# Fitting a minibinder to cobyric acid synthase

A binder at this site has to satisfy different kinds of chemistry at once. The edge of a β-sheet offers backbone hydrogen bonds, the helices beside it offer hydrophobic side chains, and charged and polar groups lie around them. The target is cobyric acid synthase from Clostridium sp., possibly just one domain of it.

Target sequence: MINNKKEAIKNYIENGKVFLSICGGYQLLGKYYTTLEGEKLEGLGILDIYTEAGNERFIGNTIIYNKEFDETYVGFENHSGRTYTRDLKPLGIVKLGKGNNGEDQKEGCIYKNTFCTYFHGSLLSKNPELADRLIKLALENKYNEVCLTSLDDTLEIKAKQSIINKFQ

Starting binder: MDFDEDTEEELRRRARQSRPVVSVDDVDIIIVRYDDDDGDNDITLDDFEELEEEVFPAVLETQ

This 63-residue minibinder lays a strand along the sheet and a helix on either side. All structures and outcomes here are computed predictions, with no laboratory measurement behind them. Each variant is made from the parent, meaning the best design so far. Mutated residues are always the binder's, and the partners they touch are the target's.

## The strand and its flanks

What happens with Val27→Ser and Leu51→Phe? Val27, just before the strand, rests against target Ala138, Leu139 and Lys142, while Leu51 in the second helix meets Gly24. The variant is a poorer predicted binder and cannot be placed reliably on the target. Lost hydrophobic contact or crowding by the ring could be responsible.

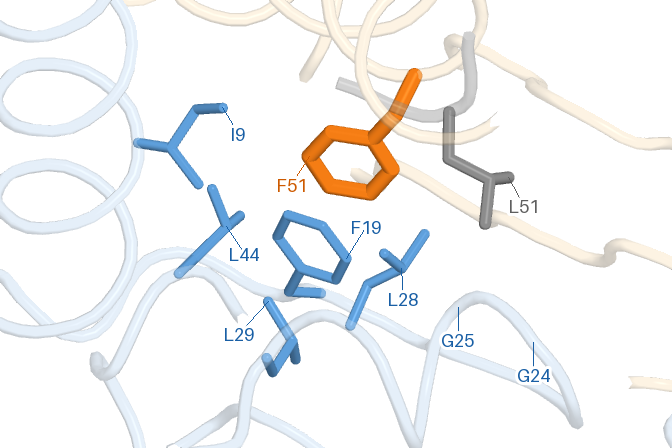
Leu51→Phe, with the old side chain gray, the new one orange, and target residues including Phe19, Gly24 and Leu28 blue. Dashes in these pictures mark polar contacts in a single prediction; the text counts only contacts that most of the models share.

What about Val27→Met, together with Asp35→Ser, which replaces a loop residue hydrogen-bonded to target His120? Predicted affinity is lower. No dependable binding arrangement emerges, so contacts cannot tell us why.

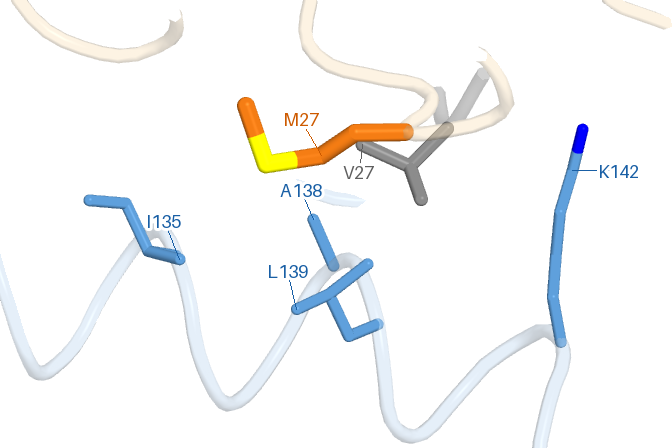
Val27→Met beside target Ile135, Ala138, Leu139 and Lys142.

And if Val27→Met comes with Asp35→Trp, offering His120 a large ring? This variant is also predicted to bind more weakly, with its placement uncertain. All the variants so far replace Val27, which casts suspicion on that change without isolating it.

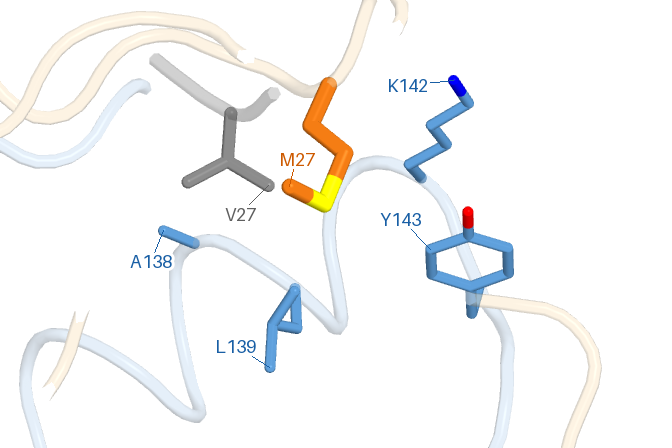
Val27→Met beside target Ala138, Leu139, Lys142 and Tyr143.

What do Gln17→Asn and Asp28→Ser do? Gln17 in the first helix touches target Leu151, and Asp28 in the strand forms a salt bridge with Lys17. Predicted affinity is about the same. Both shorter side chains give up those contacts, while binder Phe3 finds target Leu139 and Tyr143. The old contacts may be worth little, or the new ones may compensate.

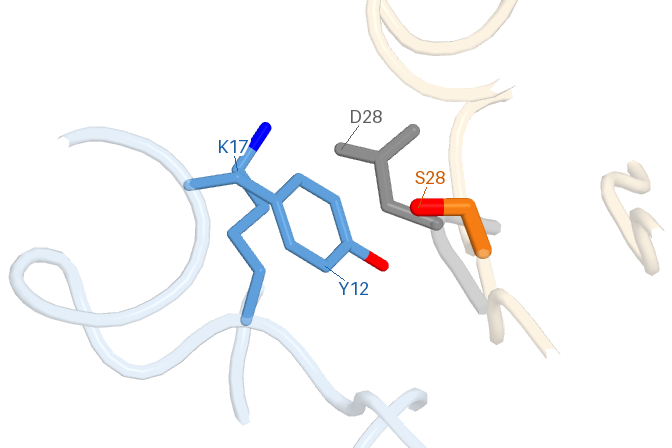
Asp28→Ser with target Tyr12 and Lys17.

How does the binder take Asp4→Met, Asp36→Thr and Phe56→Asp? Asp4 grazes target Ile22, Asp36 pairs with Arg57, and Phe56 in the second helix covers Lys5 and Ala8. The result is expected to be a weaker binder. Its position is unresolved, though removing a salt bridge and putting charge on a packing surface are both plausible costs.

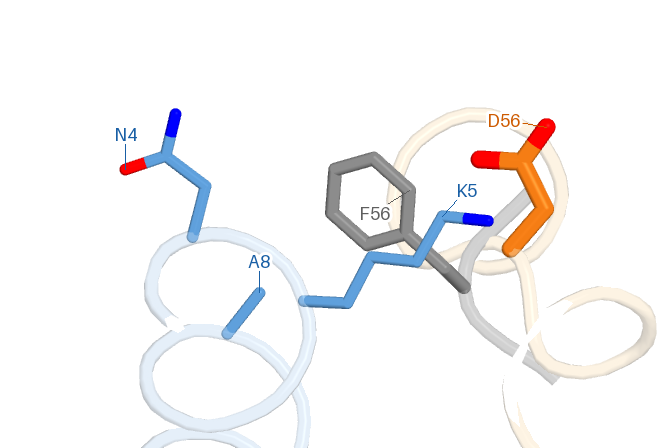
Phe56→Asp near target Asn4, Lys5 and Ala8.

What if Phe56→Tyr is paired with Ser18→Gln, at a loop position that only brushes target Leu148 and Leu151? This variant is predicted to bind more tightly and becomes the parent. Tyr56 still covers Lys5 and Ala8, while Gln18 lies against Leu148 and Thr149 and hydrogen-bonds to the Thr149 backbone. Glutamine's longer reach is a plausible reason, but either mutation could contribute.

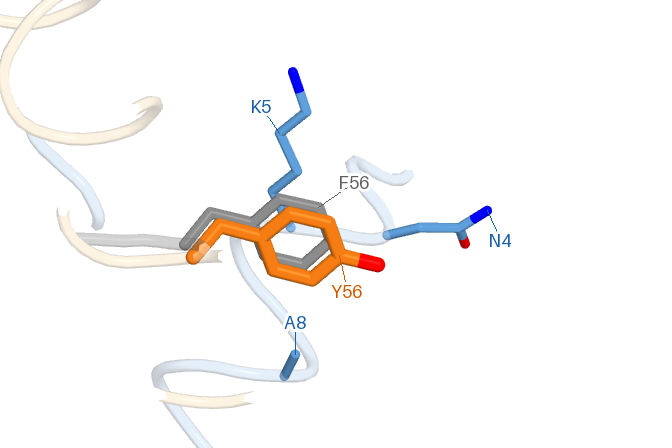
Phe56→Tyr near target Asn4, Lys5 and Ala8.

What follows from Thr7→Phe, Ile30→Phe and Ile31→Met? Thr7 in the first helix touches target Leu124; on the strand, Ile30 meets Tyr12 and Phe19, and Ile31 meets Leu20. Predicted affinity hardly moves, and the parent stays. Phe7 adds contacts with Leu20, Ile22 and Leu123, and the strand keeps its partners and backbone pairing. These positions appear to tolerate other hydrophobic shapes.

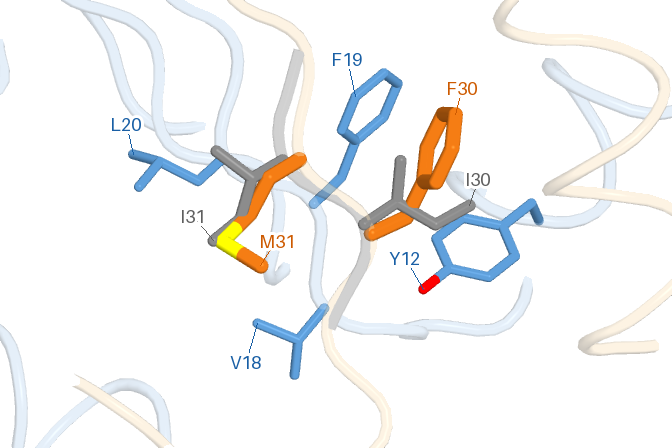
Ile30→Phe and Ile31→Met against target Tyr12, Val18, Phe19 and Leu20.

How do Arg33→Phe and Asp35→Leu fare at the strand's far end? In this parent, Arg33 touches target Ile22 and hydrogen-bonds to His120, while Asp35 only skims Cys23 and His120. The variant is a poorer predicted binder. Both new side chains touch His120, and Phe33 retains Ile22, but the hydrogen bond is gone. Covering a polar histidine with nonpolar groups may be costly.

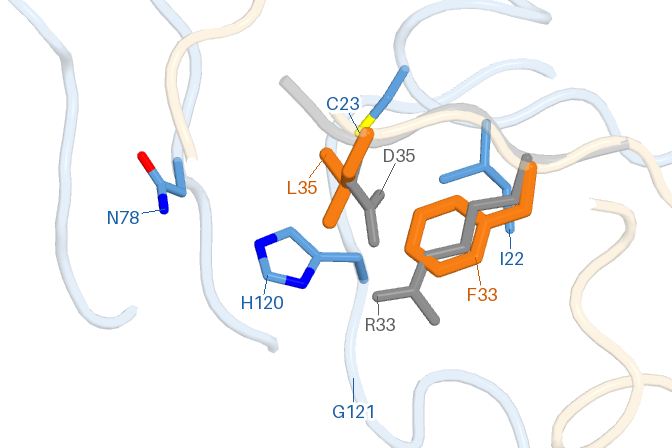
Arg33→Phe and Asp35→Leu near target Ile22, Cys23 and His120.

## The helices and connecting loops

What comes of Ile30→Val, Asp42→Leu and Thr62→Ile? Ile30 and Thr62 both touch target Tyr12, while loop residue Asp42 meets Tyr33 and Thr35 and hydrogen-bonds to the Leu36 backbone, close to Glu37. Predicted affinity is lower. Val30 preserves the strand contacts, Ile62 lets go, and Leu42 lies against Tyr33 and Leu41. Losing the hydrogen bond may outweigh any relief from repulsion by Glu37.

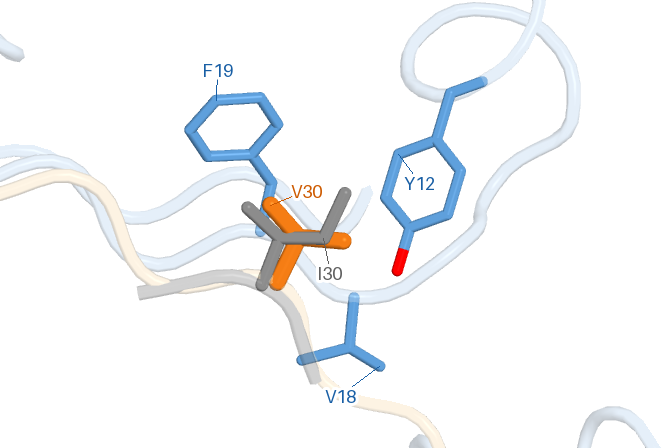
Ile30→Val with target Tyr12, Val18 and Phe19.

What should we expect from Asp4→Lys, Arg14→Lys and Tyr56→Asn? Asp4 brushes target Gly121, and Tyr56 covers Lys5 and Ala8. Arg14, in the first helix, touches Pro128 and Leu151 and forms salt bridges with Asp132 and Asp153. The variant is predicted to bind more weakly. The binder shifts, and none of the new residues holds a steady contact. Lysine keeps the charge but lacks arginine's branched head, which may be needed to span both aspartates; the lost ring may matter too.

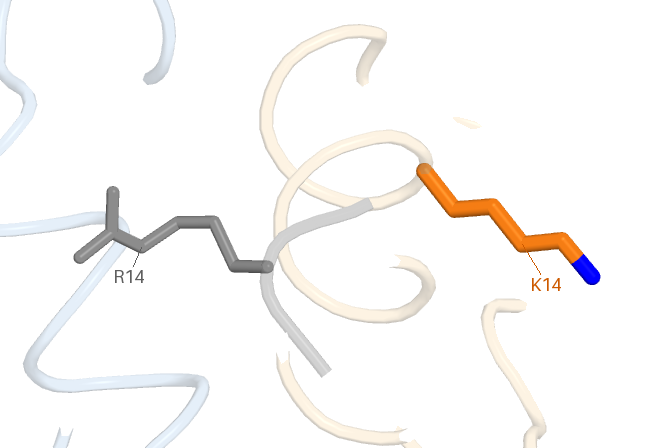
Arg14→Lys, with the old binder overlaid on the new pose and no target residue near enough to draw.

What about Ile43→Met, in the loop touching target Tyr33, and Val55→Ile, in the second helix against Ile9 and Phe19? Predicted affinity is far higher, and both mutations pass into the new parent. Met43 reaches Gly24 as well as Tyr33, and its backbone hydrogen-bonds to Tyr33. Ile55 keeps the same partners with an extra carbon. Better filling of space is a likely reason, although binder Glu10 also gains contacts and the credit cannot be divided.

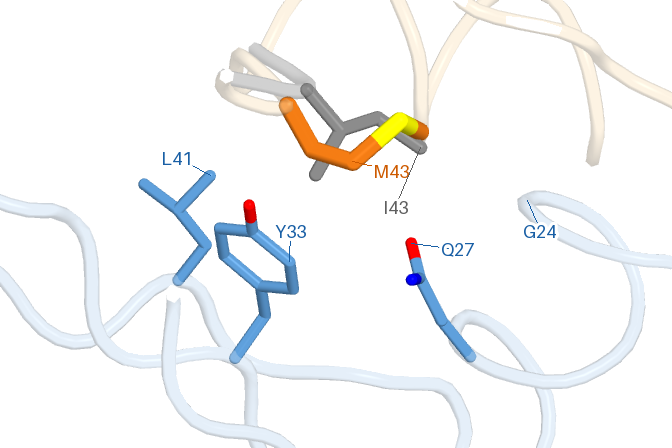
Ile43→Met among target Gly24, Gln27, Tyr33 and Leu41.

How does this parent respond to Glu10→Arg, Asp26→Tyr and Asp42→Glu? Glu10 hydrogen-bonds to target Ser122, Leu124 and Ser125, Asp26 to Lys142 and Tyr143, and Asp42 to Tyr33 and Leu36. The variant is expected to be a far weaker binder. Arg10 disengages, Tyr26 only grazes its neighbours, and Glu42 keeps the Leu36 bond but loses Tyr33. The target loop around Leu124 probably offers hydrogen-bond donors, which suit a carboxylate better than arginine.

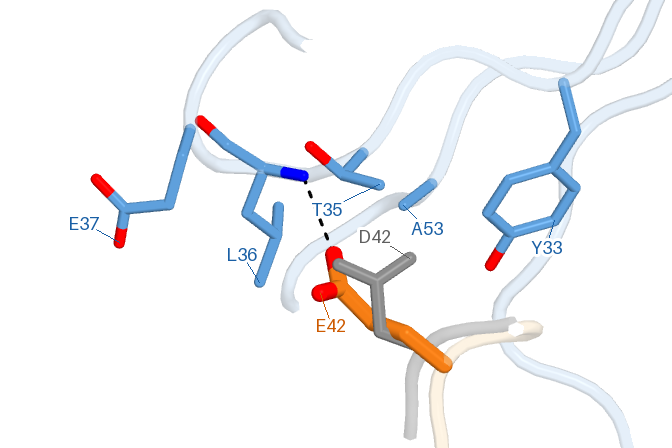
Asp42→Glu near target Tyr33, Thr35, Leu36 and Ala53.

What do Met1→Asn and Pro57→Gln bring, where neither original residue steadily touches the target? Predicted affinity is essentially unchanged, so the parent is kept. Neither replacement engages the target, which probably explains the indifference.

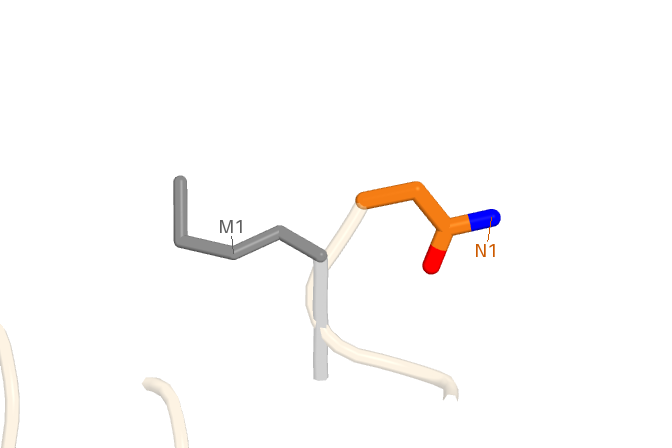
Met1→Asn, with no target residue within drawing distance.

And the loop mutations Asp4→Met, Asp37→Tyr and Asn41→Tyr? Asp4 skims target Ile22, Asp37 skims Arg57 and Asn78, and Asn41 hydrogen-bonds to Arg57 and Ser80. The variant is predicted to bind about as tightly as the parent and is not carried forward. Met4 meets Gly121, Tyr37 hydrogen-bonds to His120, and Tyr41 loses contact. Gains and losses may cancel.

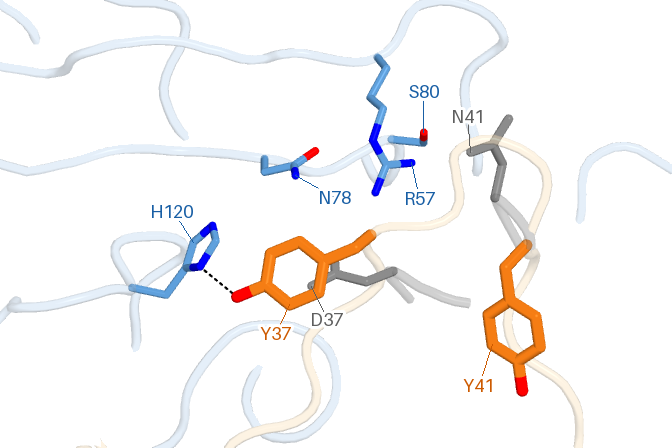
Asn41→Tyr and Asp37→Tyr with target Arg57, Asn78, Ser80 and His120.

Where do Val27→Trp and Met43→Thr lead? Val27 now rests on target Ile135 and Leu139, and Met43 on Gly24 and Tyr33. This is a far poorer predicted binder. Trp27 keeps its partners, while Thr43 touches Tyr33 and hydrogen-bonds to Gln27 but misses Gly24. The binder shifts and loses first-helix contacts, perhaps because of too much bulk at position 27 or too little reach at 43.

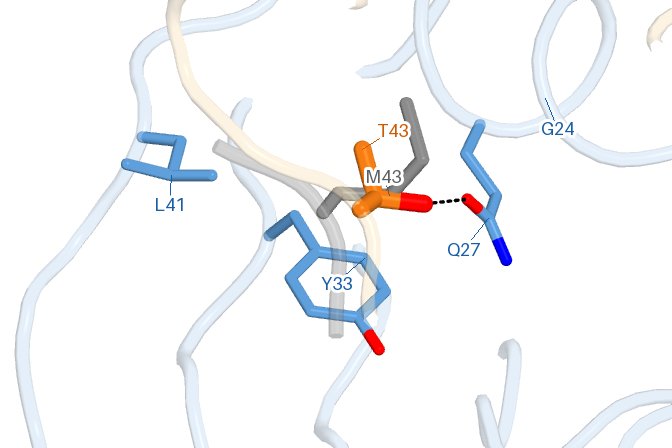
Met43→Thr among target Gly24, Gln27, Tyr33 and Leu41.

What happens when Thr7→Leu, Asp26→Phe and Asp28→Ile add hydrophobic surface? Thr7 touches target Leu124, and both aspartates now form salt bridges with Lys142. Predicted affinity is lower. Leu7 stays on Leu124, Phe26 meets Ala138 and Leu139, and Ile28 makes only glancing contacts. The new packing may not repay the lost charge pairing.

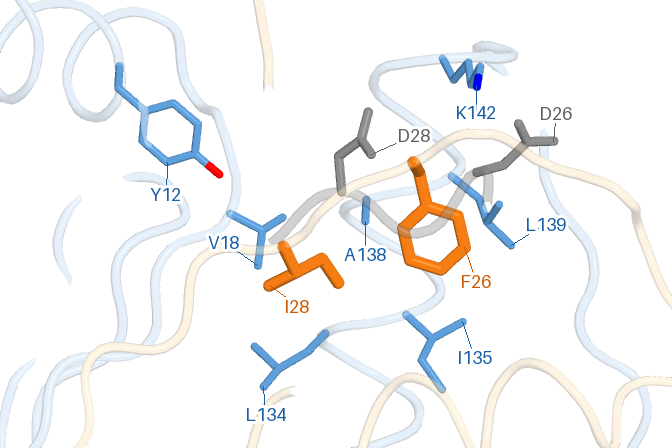
Asp26→Phe and Asp28→Ile near target Val18, Ala138, Leu139 and Lys142.

What of Ile29→Gln and Asp42→Ala? Ile29 sits on the strand against target Val18 and Leu134, and Asp42 holds Tyr33, Thr35 and Leu36. The variant is predicted to bind far more weakly. Gln29 offers only a backbone hydrogen bond to Tyr12, and Ala42 scarcely reaches Tyr33. The likely cost is losing a hydrophobic anchor and a polar one together.

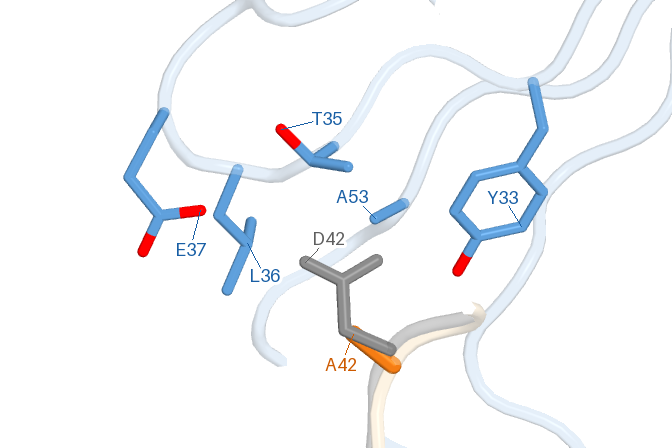
Asp42→Ala near target Tyr33, Thr35, Leu36 and Glu37.

## From the strand to the second helix

How do Met1→Asn, Arg33→Glu and Glu52→Phe turn out? Met1 has no steady partner, Arg33 now touches only target Ile22, and Glu52 in the second helix lies against Lys5 and Leu44. The variant is a better predicted binder and becomes the parent. Asn1 remains free, Glu33 keeps Ile22, and Phe52 adds Lys6 and Ile9 to the old contacts. A ring plausibly suits these hydrophobic residues and the lysines' hydrocarbon stems, though the charge reversal at position 33 may also help.

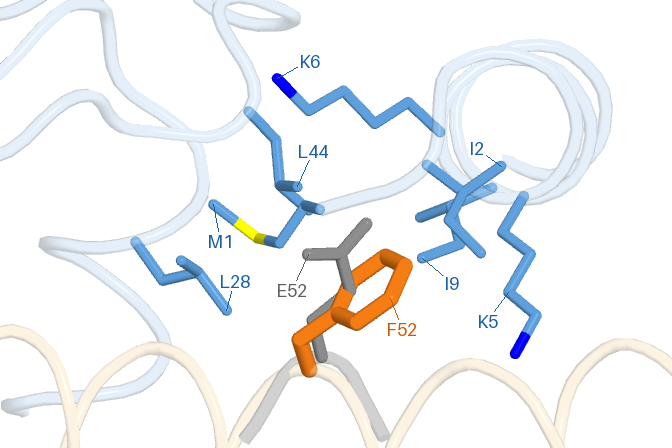
Glu52→Phe among target Lys5, Lys6, Ile9 and Leu44.

What do Asp37→Pro, Gly39→Ile and Leu51→Val change? Asp37 now forms a salt bridge with target Arg57, Gly39 brushes that arginine, and Leu51 touches Gly24. The result is expected to be a weaker binder. Pro37 holds Arg57 only through its backbone, Ile39 meets Asn55, and Val51 touches Gly24 and Leu28. The lost salt bridge or a stiffer loop could explain it.

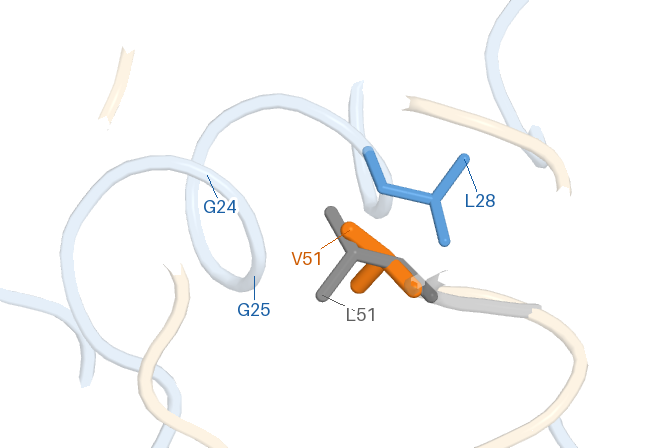
Leu51→Val beside target Gly24, Gly25 and Leu28.

## The whole interface

The best design carries Met1→Asn, Ser18→Gln, Arg33→Glu, Ile43→Met, Glu52→Phe, Val55→Ile and Phe56→Tyr. Its interface is modelled with confidence, and it is predicted to bind far more tightly than the starting binder.

Final binder: NDFDEDTEEELRRRARQQRPVVSVDDVDIIIVEYDDDDGDNDMTLDDFEELFEEIYPAVLETQ

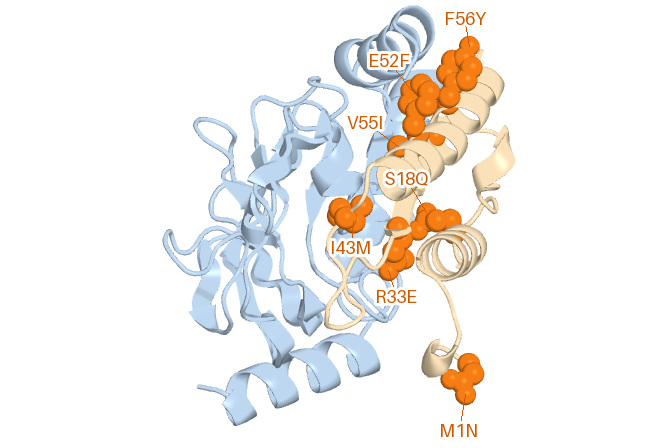
The final complex, with the target pale blue, the binder pale orange, and side chains that differ from the start as orange spheres.

The predictions favor a binder strand whose residues 30, 32 and 34 pair with the target's backbone, with hydrophobic side chains at 29 through 32 and a compact valine at 27. On the second helix, they favor aromatic rings at 48, 52 and 56, alongside Leu51 and Ile55. In the loops, they favor long side chains at Gln18 and Met43, and a short hydrogen-bonding one at Asp42. On the first helix, they favor Leu11 for packing, Glu10 facing the target's loop backbone, and Arg14 between its aspartates.

Because the mutations come in groups, single positions are judged by inference. With that caution, the predictions argue against reversing the charge at binder position 10, replacing Arg14 or Asp42, putting nonaromatic polar residues at 27, 29, 43 or 56, and trading the acids near target Lys142 for hydrophobic bulk.